# Designing a minibinder against an EVE domain-containing protein

The starting design is a helical minibinder of 84 residues, modelled against an EVE domain-containing protein from Pseudomonadota.

Target sequence: MSNSYSVVFKPSTWREFKAMPSKALGFRLTLETSLKNVEIGDVLICYLAERMTWCGVLKVSSKPYKSPEHIYAKKHGLPVIVEVEPICILDEEAEVPVKTKELWDSLERFRNADHRVNGWAVNVGLIRSLRKLSNKDAQVLQSFLLGASERL

Starting design: SMSDEEIDKLLDKAMEIAKTMSKEEFLEKAKEDEEYRKMALAIAKAILDSDPTEMQYKVIQEIIDTLDLGKDRKMLEEGLKEVQ

Structure prediction before any mutation:
């Protein structure tokens, strides 16, 4: 059975990802140990910081490897590379805000958060890349993101 | 230093607390409660692991400015310099 993880991008690294085109991600060297648990066929669900949106669903197609000559390493300080196959990539207009009420209330990670602290809950809940998602949360997220990609 | 597994466990705990406790309340508690202090440190380390945004760097700085981190302060400050 495959695992699912949330992964965190900032806008510049998301733009780089799409330009390559959507075939590989970079990670910081400090995540190398966590990356050893990632298997081919695992799912990565992409969160875009600053815009605070869910923006894509990816399937892992390689084991992690270090590539210090890669543009991710040289330009972004992300020398650990994982190859992926995109399941969906959302244009900015179709990105799903993290605070979308129906989605938020369905996710174990966020449901029942006090409205007054939602910003802090997002910061804590999506702060570390490669956080393992429950199977339920992964299914909810995939359904919402695939639904968003189909509305065009 | 904290392992990835320990960080993830602390973040799970911090996430449940963050559903009902503001950042300001959390950091105030962390001044006097060792478990909250460990959670704040795990948050800061998690930011450094994850290609942080400018807003996320501000969270690390707030943790440094609010808590007495001893040896961990220098490590976080050095980490901030490396990712900027």
């Amino acid at each position: 059975m495959s695992n699912s993880y949330s992964v965190v991008f900032k806008p510049s690294t998301w733009r780089e990802f799409k330009a390559m085109p959507s075939k590989a991600l970079g990670f910081r060297l400090t995540l190398e140990t966590s990356l050893k648990n990632v298997e081919i066929g695992d799912v990565l669900i992409c969160y875009l910081a600053e815009r605070m949106t869910w923006c894509g669903v990816l399937k892992v197609s390689s084991k992690p490897y270090k590539s210090p000559e890669h543009i991710y390493a040289k330009k972004h300080g992300l020398p650990v590379i994982v190859e992926v196959e995109p399941i969906c990539i959302l244009d900015e207009e179709a990105e799903v805000p993290v605070k979308t009420k129906e989605l938020w209330d369905s996710l174990e990670r966020f449901r029942n958060a006090d409205h007054r602290v939602n910003g802090w809950a997002v910061n804590v809940g999506l702060i570390r890349s490669l956080r393992k998602l429950s199977n339920k949360d992964a299914q909810v997220l995939q359904s919402f993101l695939l639904g968003a990609s189909e509305r065009l | 230093s904290m392992s990835d597994e320990e960080i993830d466990k602390l973040l799970d705990k911090a996430m449940e607390i963050a559903k009902t406790m503001s950042k300001e309340e959390f950091l105030e508690k962390a001044k006097e409660d060792e478990e909250y202090r460990k959670m704040a440190l795990a948050i800061a380390k998690a930011i450094l692991d994850s290609d942080p945004t400018e807003m996320q760097y501000k969270v690390i700085q707030e943790i440094i400015d609010t808590l007495d981190l001893g040896k961990d302060r220098k490590m976080l400050e050095e980490g901030l310099k490396e990712v900027q």

Binder helix 1 lies along the target's V124, I127, R128 and R131, helix 2 rests against target W120, and helix 3 meets both W120 and I127. The loop after helix 3 reaches target K10 and T13, while helix 5 touches target R28.

All structures and effects here come from a computed prediction of the interface, not from measurement. Each design makes substitutions in the parent, the best binder so far, and is compared with it.

## Helix 1 and the loop after helix 3

The first design combines L11→E with D51→P, and predicted binding is much weaker. In helix 1, E11 trades leucine's contacts with target I127, R128 and R131 for salt bridges to the two arginines. In the loop, proline loses aspartate's salt bridge to target K10 and hydrogen bond to T13. Either substitution could be responsible.

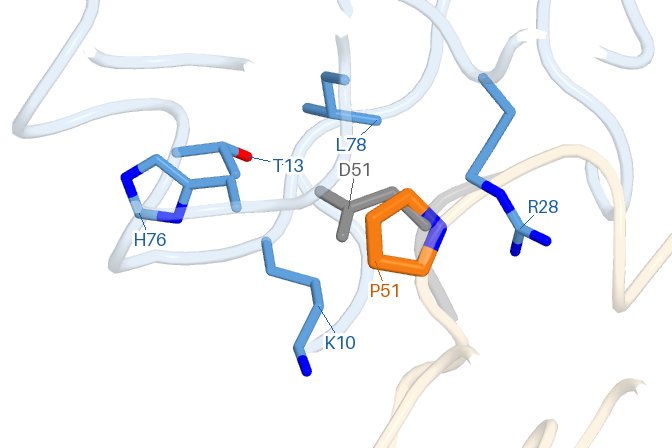
Binder D51→P near target K10, T13 and L78, with the old side chain gray, the new one orange and target residues blue. Dashes in these pictures mark polar contacts in a single prediction; a bond that most other predictions lack is treated as absent in the text.

D51→W alone reduces predicted binding. The indole lies against target K10, H76 and L78 but makes neither of aspartate's polar bonds. Extra bulk seems a poor substitute for an acid beside this lysine.

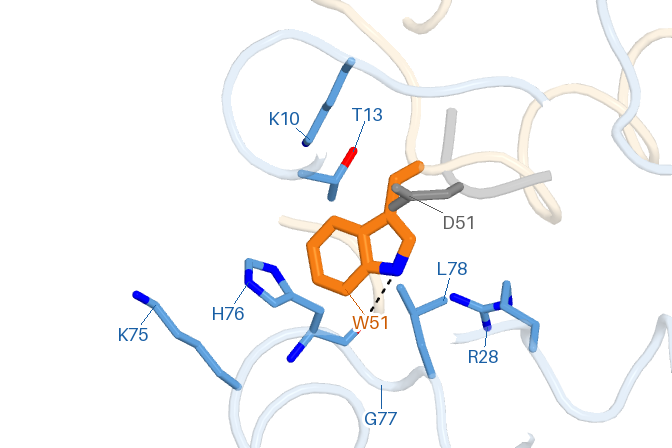
Binder D51→W among target K10, T13, H76 and L78.

With L11→Y and D51→E, the design scores below the parent. Tyrosine hydrogen-bonds to the backbone of target V124 but leaves I127, and binder D4 and D8 each lose a salt bridge. Glutamate hydrogen-bonds to target T13 and H76 without pairing with K10.

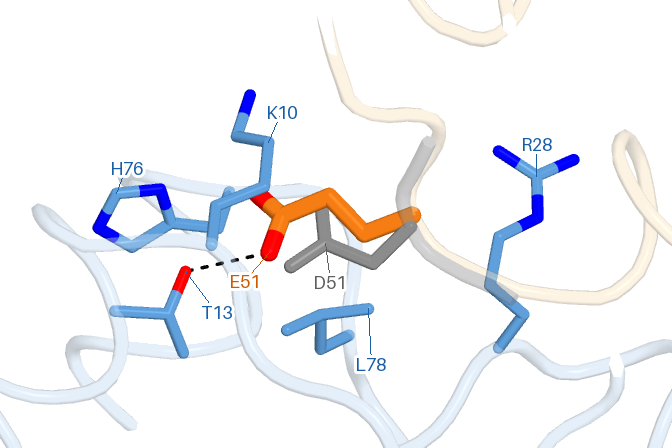
Binder D51→E beside target K10, T13 and H76.

Pairing A18→L in helix 1 with A46→E in helix 3 makes predicted binding far weaker. L18 adds target A121 to alanine's contacts with W120 and V124, and E46 forms salt bridges with target R28 and R128. These apparent gains do not explain the result, though crowding at either former alanine is possible.

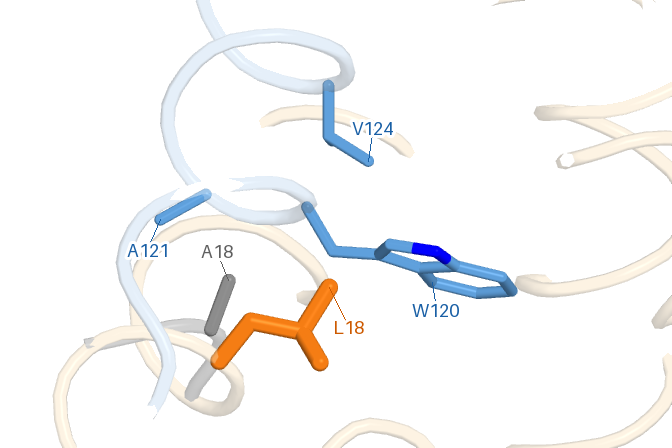
Binder A18→L against target W120, A121 and V124.

L11→G with A18→V leaves predicted binding about the same. Glycine gives up nearly all of leucine's contacts, while valine adds target A121. Either the two effects offset each other, or binder position 11 needs less bulk than its contacts suggest.

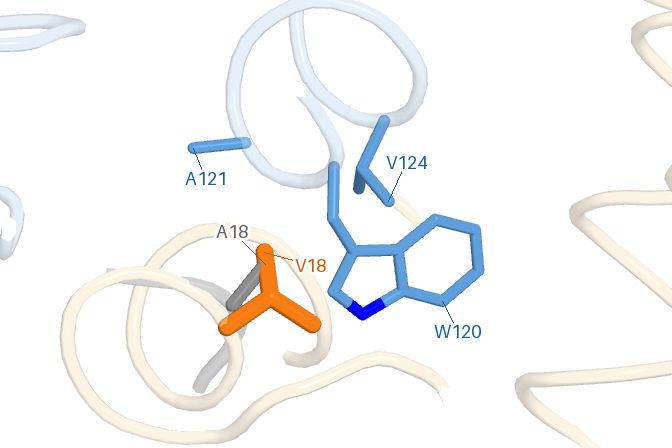
Binder A18→V against target W120, A121 and V124.

For D51→E alone, predicted binding is essentially unchanged. The longer acid loses the salt bridge to target K10, yet stays against that lysine and keeps the hydrogen bond to T13. That salt bridge therefore looks dispensable, and the earlier loss with L11→Y and D51→E more likely involves the tyrosine.

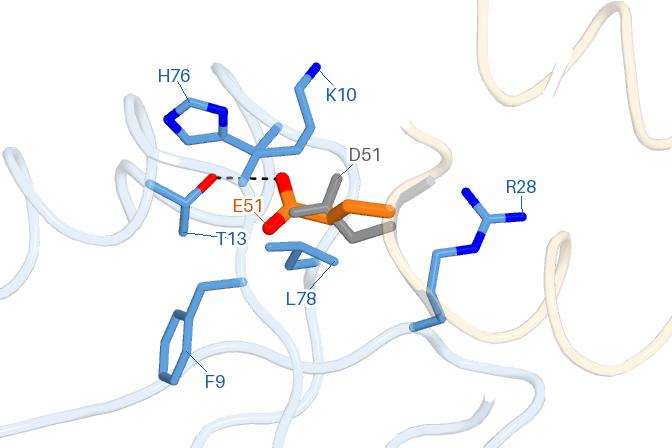
Binder D51→E near target K10, T13 and L78.

## Helices 2 and 3 and the adjoining loop

A design with E24→K and T53→S scores above the parent. Position 24, in helix 2, has no lasting target contact with either side chain. In the loop, T53 rests against target K10 and E50, whereas S53 hydrogen-bonds to E50. Elsewhere, binder D12 gains a salt bridge to target R109. The smaller hydroxyl side chain may fit better, but its effect cannot be separated from the charge reversal. Both substitutions enter the parent.

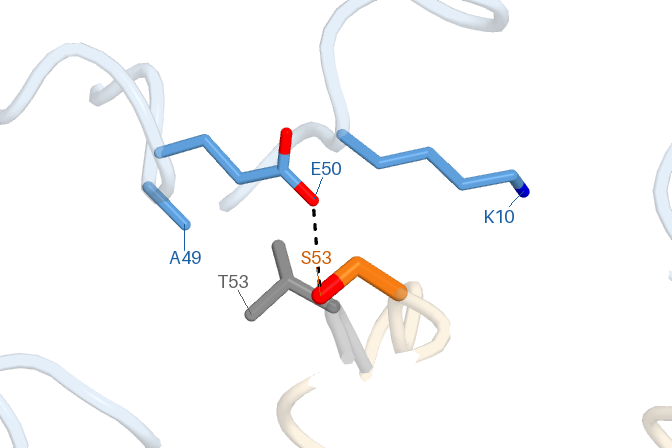
Binder T53→S near target K10, A49 and E50.

Predicted binding drops sharply with D51→L and P52→Y. Leucine abandons all of aspartate's contacts with target F9, K10 and T13. Where proline only grazed K10, tyrosine lies against target V8, F9, K10 and L78, and the binder shifts position. The new aromatic contacts apparently cannot make up for the original loop's fit.

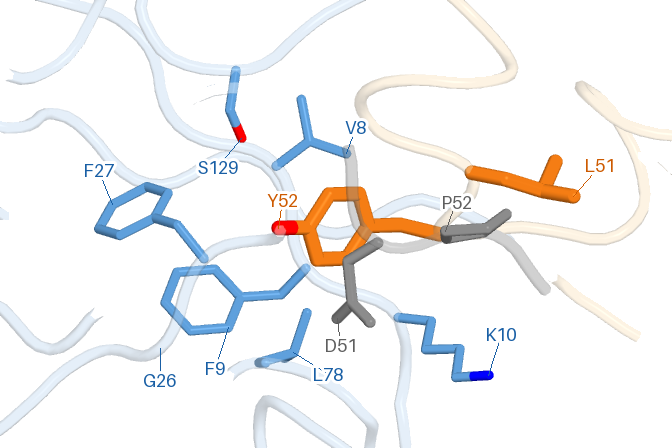
Binder D51→L and P52→Y near target V8, F9, K10 and L78.

L48→Q, in helix 3, gives weaker predicted binding. Both residues hydrogen-bond to target R28 through their backbone, so the direct contact offers no explanation. Leucine may instead support the binder's own fold.

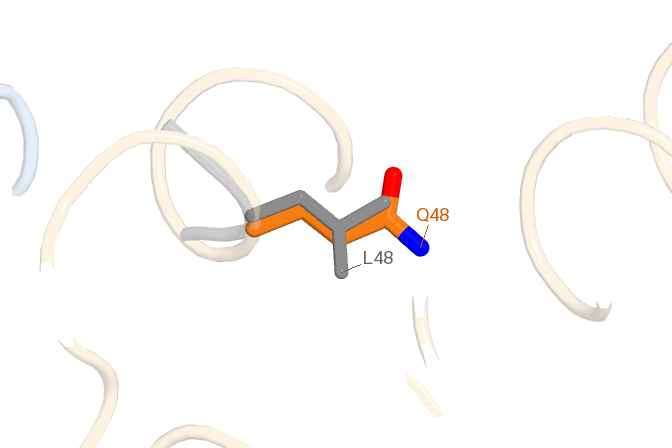
Binder L48→Q, with no target residue near enough to be drawn.

Next door, I47→M improves predicted binding. Methionine touches target I127 just as isoleucine does, and binder I43 and A46 now reach I127 too. A flexible, unbranched hydrophobic side chain plausibly lets helix 3 settle more closely around this residue. M47 is carried forward.

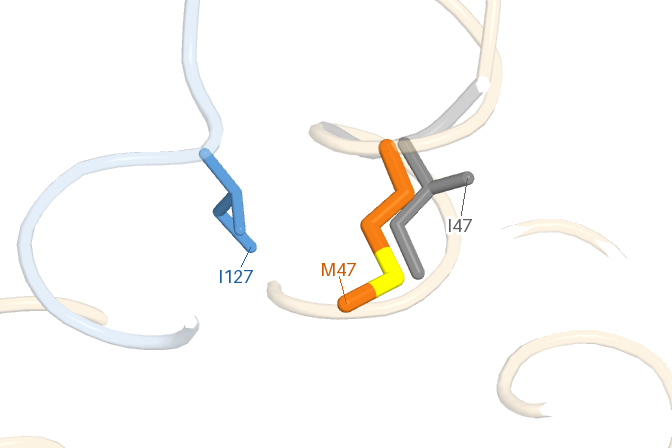
Binder I47→M against target I127.

## The charged and polar contacts

The design with A14→Q and E82→H scores far below the parent. In helix 1, glutamine presses against target V124, which alanine hardly reaches. In helix 5, histidine loses the salt bridge that E82 makes to target R28 in this parent. Both the lost charge pair and a polar group beside valine could be costly.

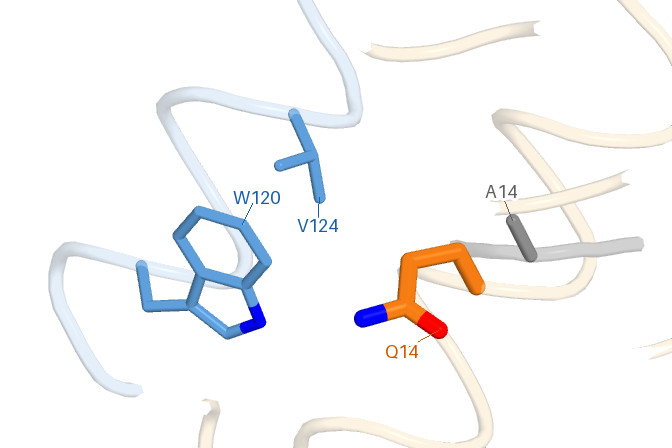
Binder A14→Q beside target W120 and V124.

D12→Y together with D51→T greatly reduces predicted binding. Tyrosine only brushes target R109 and R131, both salt-bridged by D12. Threonine stays against target K10 and L78 but cannot form an ion pair. Removing two acids from a basic surface is a likely cause, with the share of each unknown.

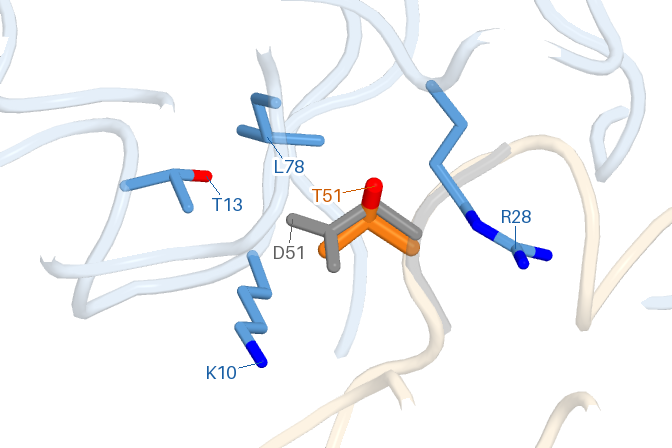
Binder D51→T near target K10, T13 and L78.

Predicted binding is weaker with M47→N and D51→E. Asparagine still touches target I127, while glutamate keeps the K10 salt bridge and adds a hydrogen bond to target T13. Since D51→E was neutral in an earlier parent, suspicion falls on the polar amide set against isoleucine.

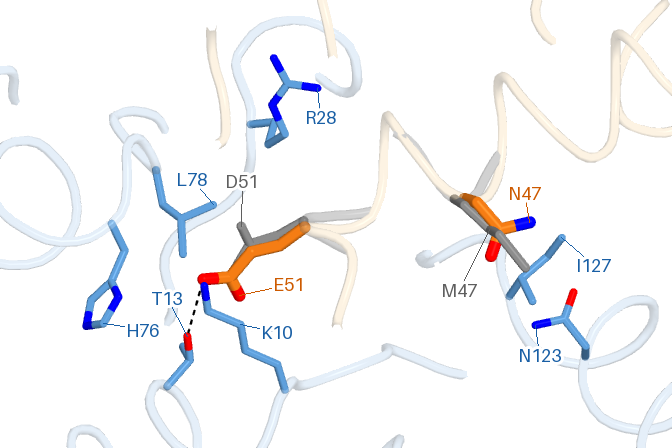
Binder M47→N and D51→E with target I127, K10 and T13.

Combining D51→W and E82→R brings a large fall in predicted binding. Tryptophan spreads over target K10, T13, H76 and L78 without a salt bridge, and R82 makes no lasting contact in place of the ion pair with target R28. Binder D4 also loses its hold on target S34 and R128. D51→W was already unfavorable alone, and the arginine may add to the cost.

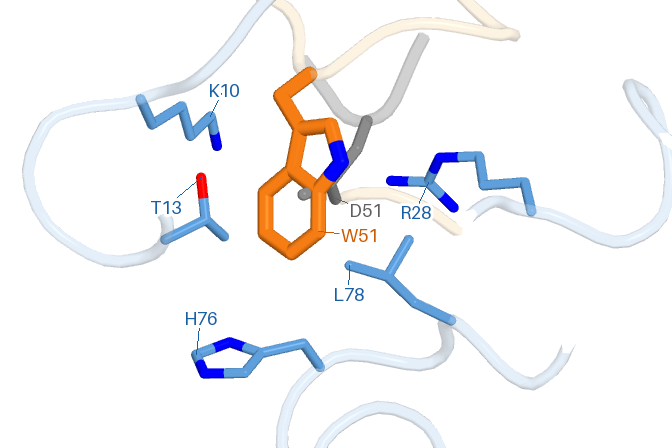
Binder D51→W among target K10, T13, H76 and L78.

D4→E, near the start of helix 1, scores about level with the parent. Glutamate keeps the salt bridge to target R128 and the hydrogen bond to S34, and also reaches L31 and T33. Either acid seems adequate, and the extra contacts bring no evident benefit, so D4 stays.

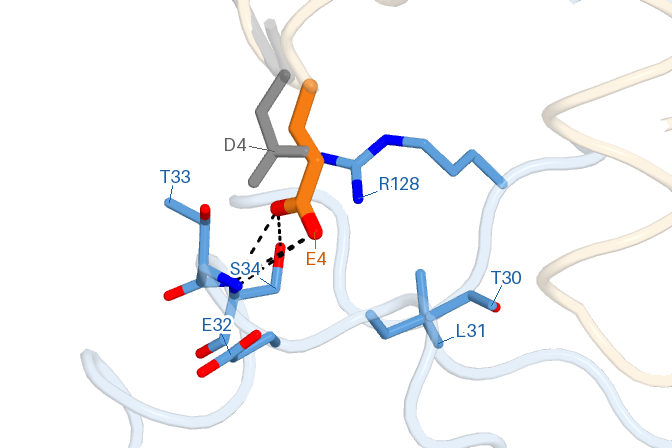
Binder D4→E near target L31, T33, S34 and R128.

With E54→R and E82→R, predicted binding is greatly reduced. Position 54, in helix 4, only skims target E50 before and after. R82 puts a positive charge near target R28 in place of a salt bridge, and binder D4 again loses its contacts. All three designs replacing E82 fare badly, which suggests that this acid matters, although none changes it alone.

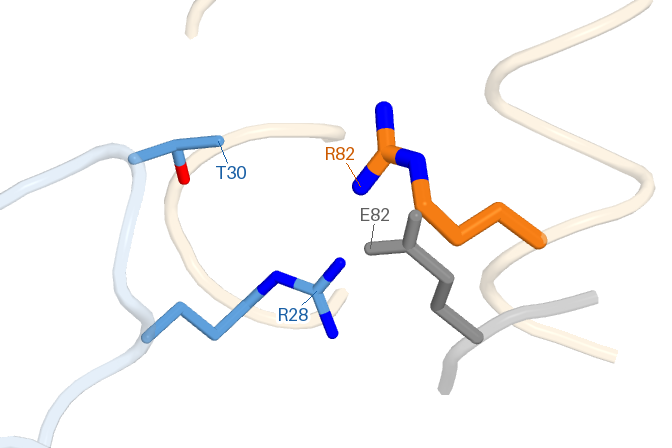
Binder E82→R near target R28 and T30.

S22→D and S50→G, both in loops, together weaken predicted binding. Position 22 remains at the fringe of target W120. Glycine loses serine's hydrogen bonds to the backbone of target I127 and S129, and may loosen the loop. That is the more visible explanation, though the new charge could contribute.

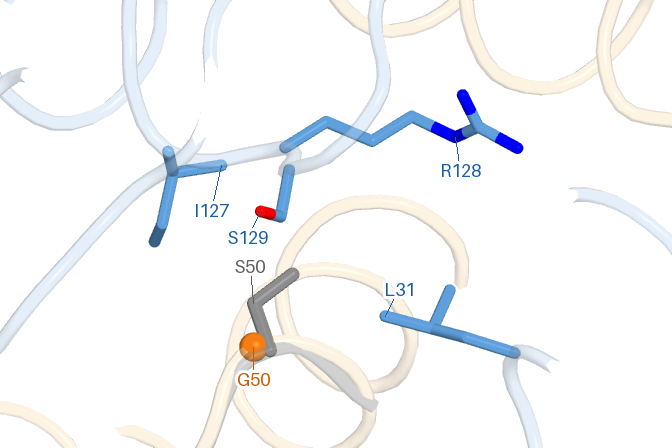
Binder S50→G near target I127, R128 and S129.

## Helix 2 and target W120

K23→I makes little difference to predicted binding. Both side chains lie against target W120, and the backbone of binder M21 regains a hydrogen bond to it. Lysine's charge appears unnecessary, and its hydrocarbon stem may serve as well as isoleucine.

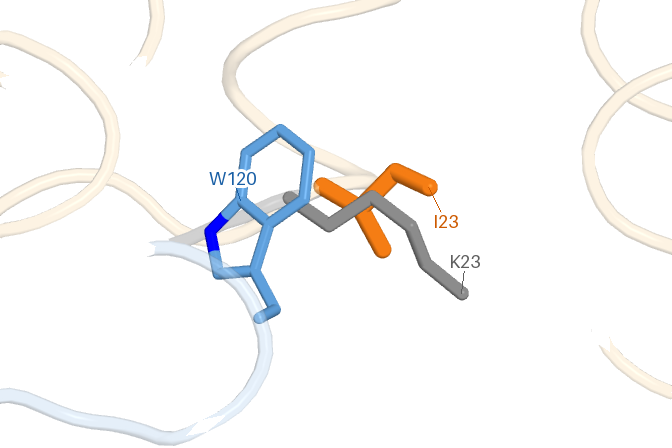
Binder K23→I against target W120.

K23→P with Y57→I gives stronger predicted binding. Proline keeps the contact with target W120, and the backbones of binder A18 and M21 both gain hydrogen bonds to that residue. Position 57, in helix 4, has no lasting target contact before or after. Proline may steady the start of helix 2 while its ring meets the indole, but an internal effect of I57 is also possible. Both are kept.

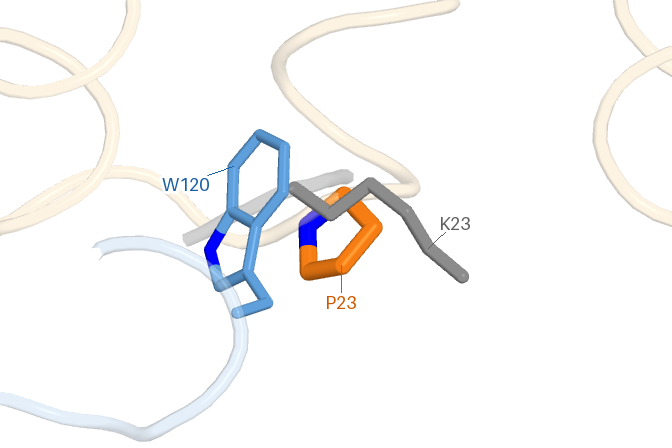
Binder K23→P against target W120.

## The interface as a whole

This last design is the best overall. It carries K23→P, E24→K, I47→M, T53→S and Y57→I, its interface is modelled with confidence, and its predicted binding is much stronger than that of the starting design.

Final design: SMSDEEIDKLLDKAMEIAKTMSPKEFLEKAKEDEEYRKMALAIAKAMLDSDPSEMQIKVIQEIIDTLDLGKDRKMLEEGLKEVQ

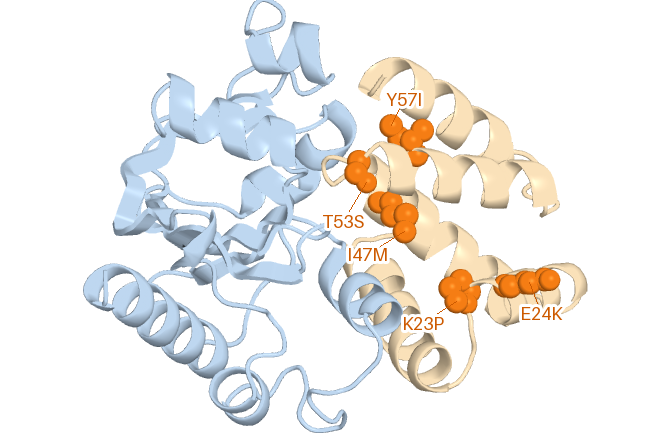
The final complex, with the target pale blue, the binder pale orange and side chains that differ from the start as orange spheres.

The predictions favor a hydrophobic center bordered by acids. Binder A18, P23 and F26 surround target W120, M15 covers target F110 and A121, I43 meets V124, and L11 and M47 meet I127. Methionine is the preferred residue tried at position 47, and leucine is preferred to glutamine at 48, perhaps for the fold.

Around that center, the predictions favor acids at binder positions 4, 8 and 12, facing target R128, R131 and R109, and at 49 and 82, facing R28. Of these, only position 4 is tested alone, and it accepts either acid. In the loop, the favored arrangement has serine at 50 bonding to the target backbone, aspartate or glutamate at 51 beside target K10 and T13, and serine at 53, whose benefit is shared with K24.

The predictions argue against bulky or nonpolar replacements at binder position 51 and, less certainly, against a polar residue at 47, tyrosine at 11, glycine at 50 and losing the acid at 82. Simply adding contacts is no reliable route to stronger predicted binding, since several designs gain them and score no better or far worse.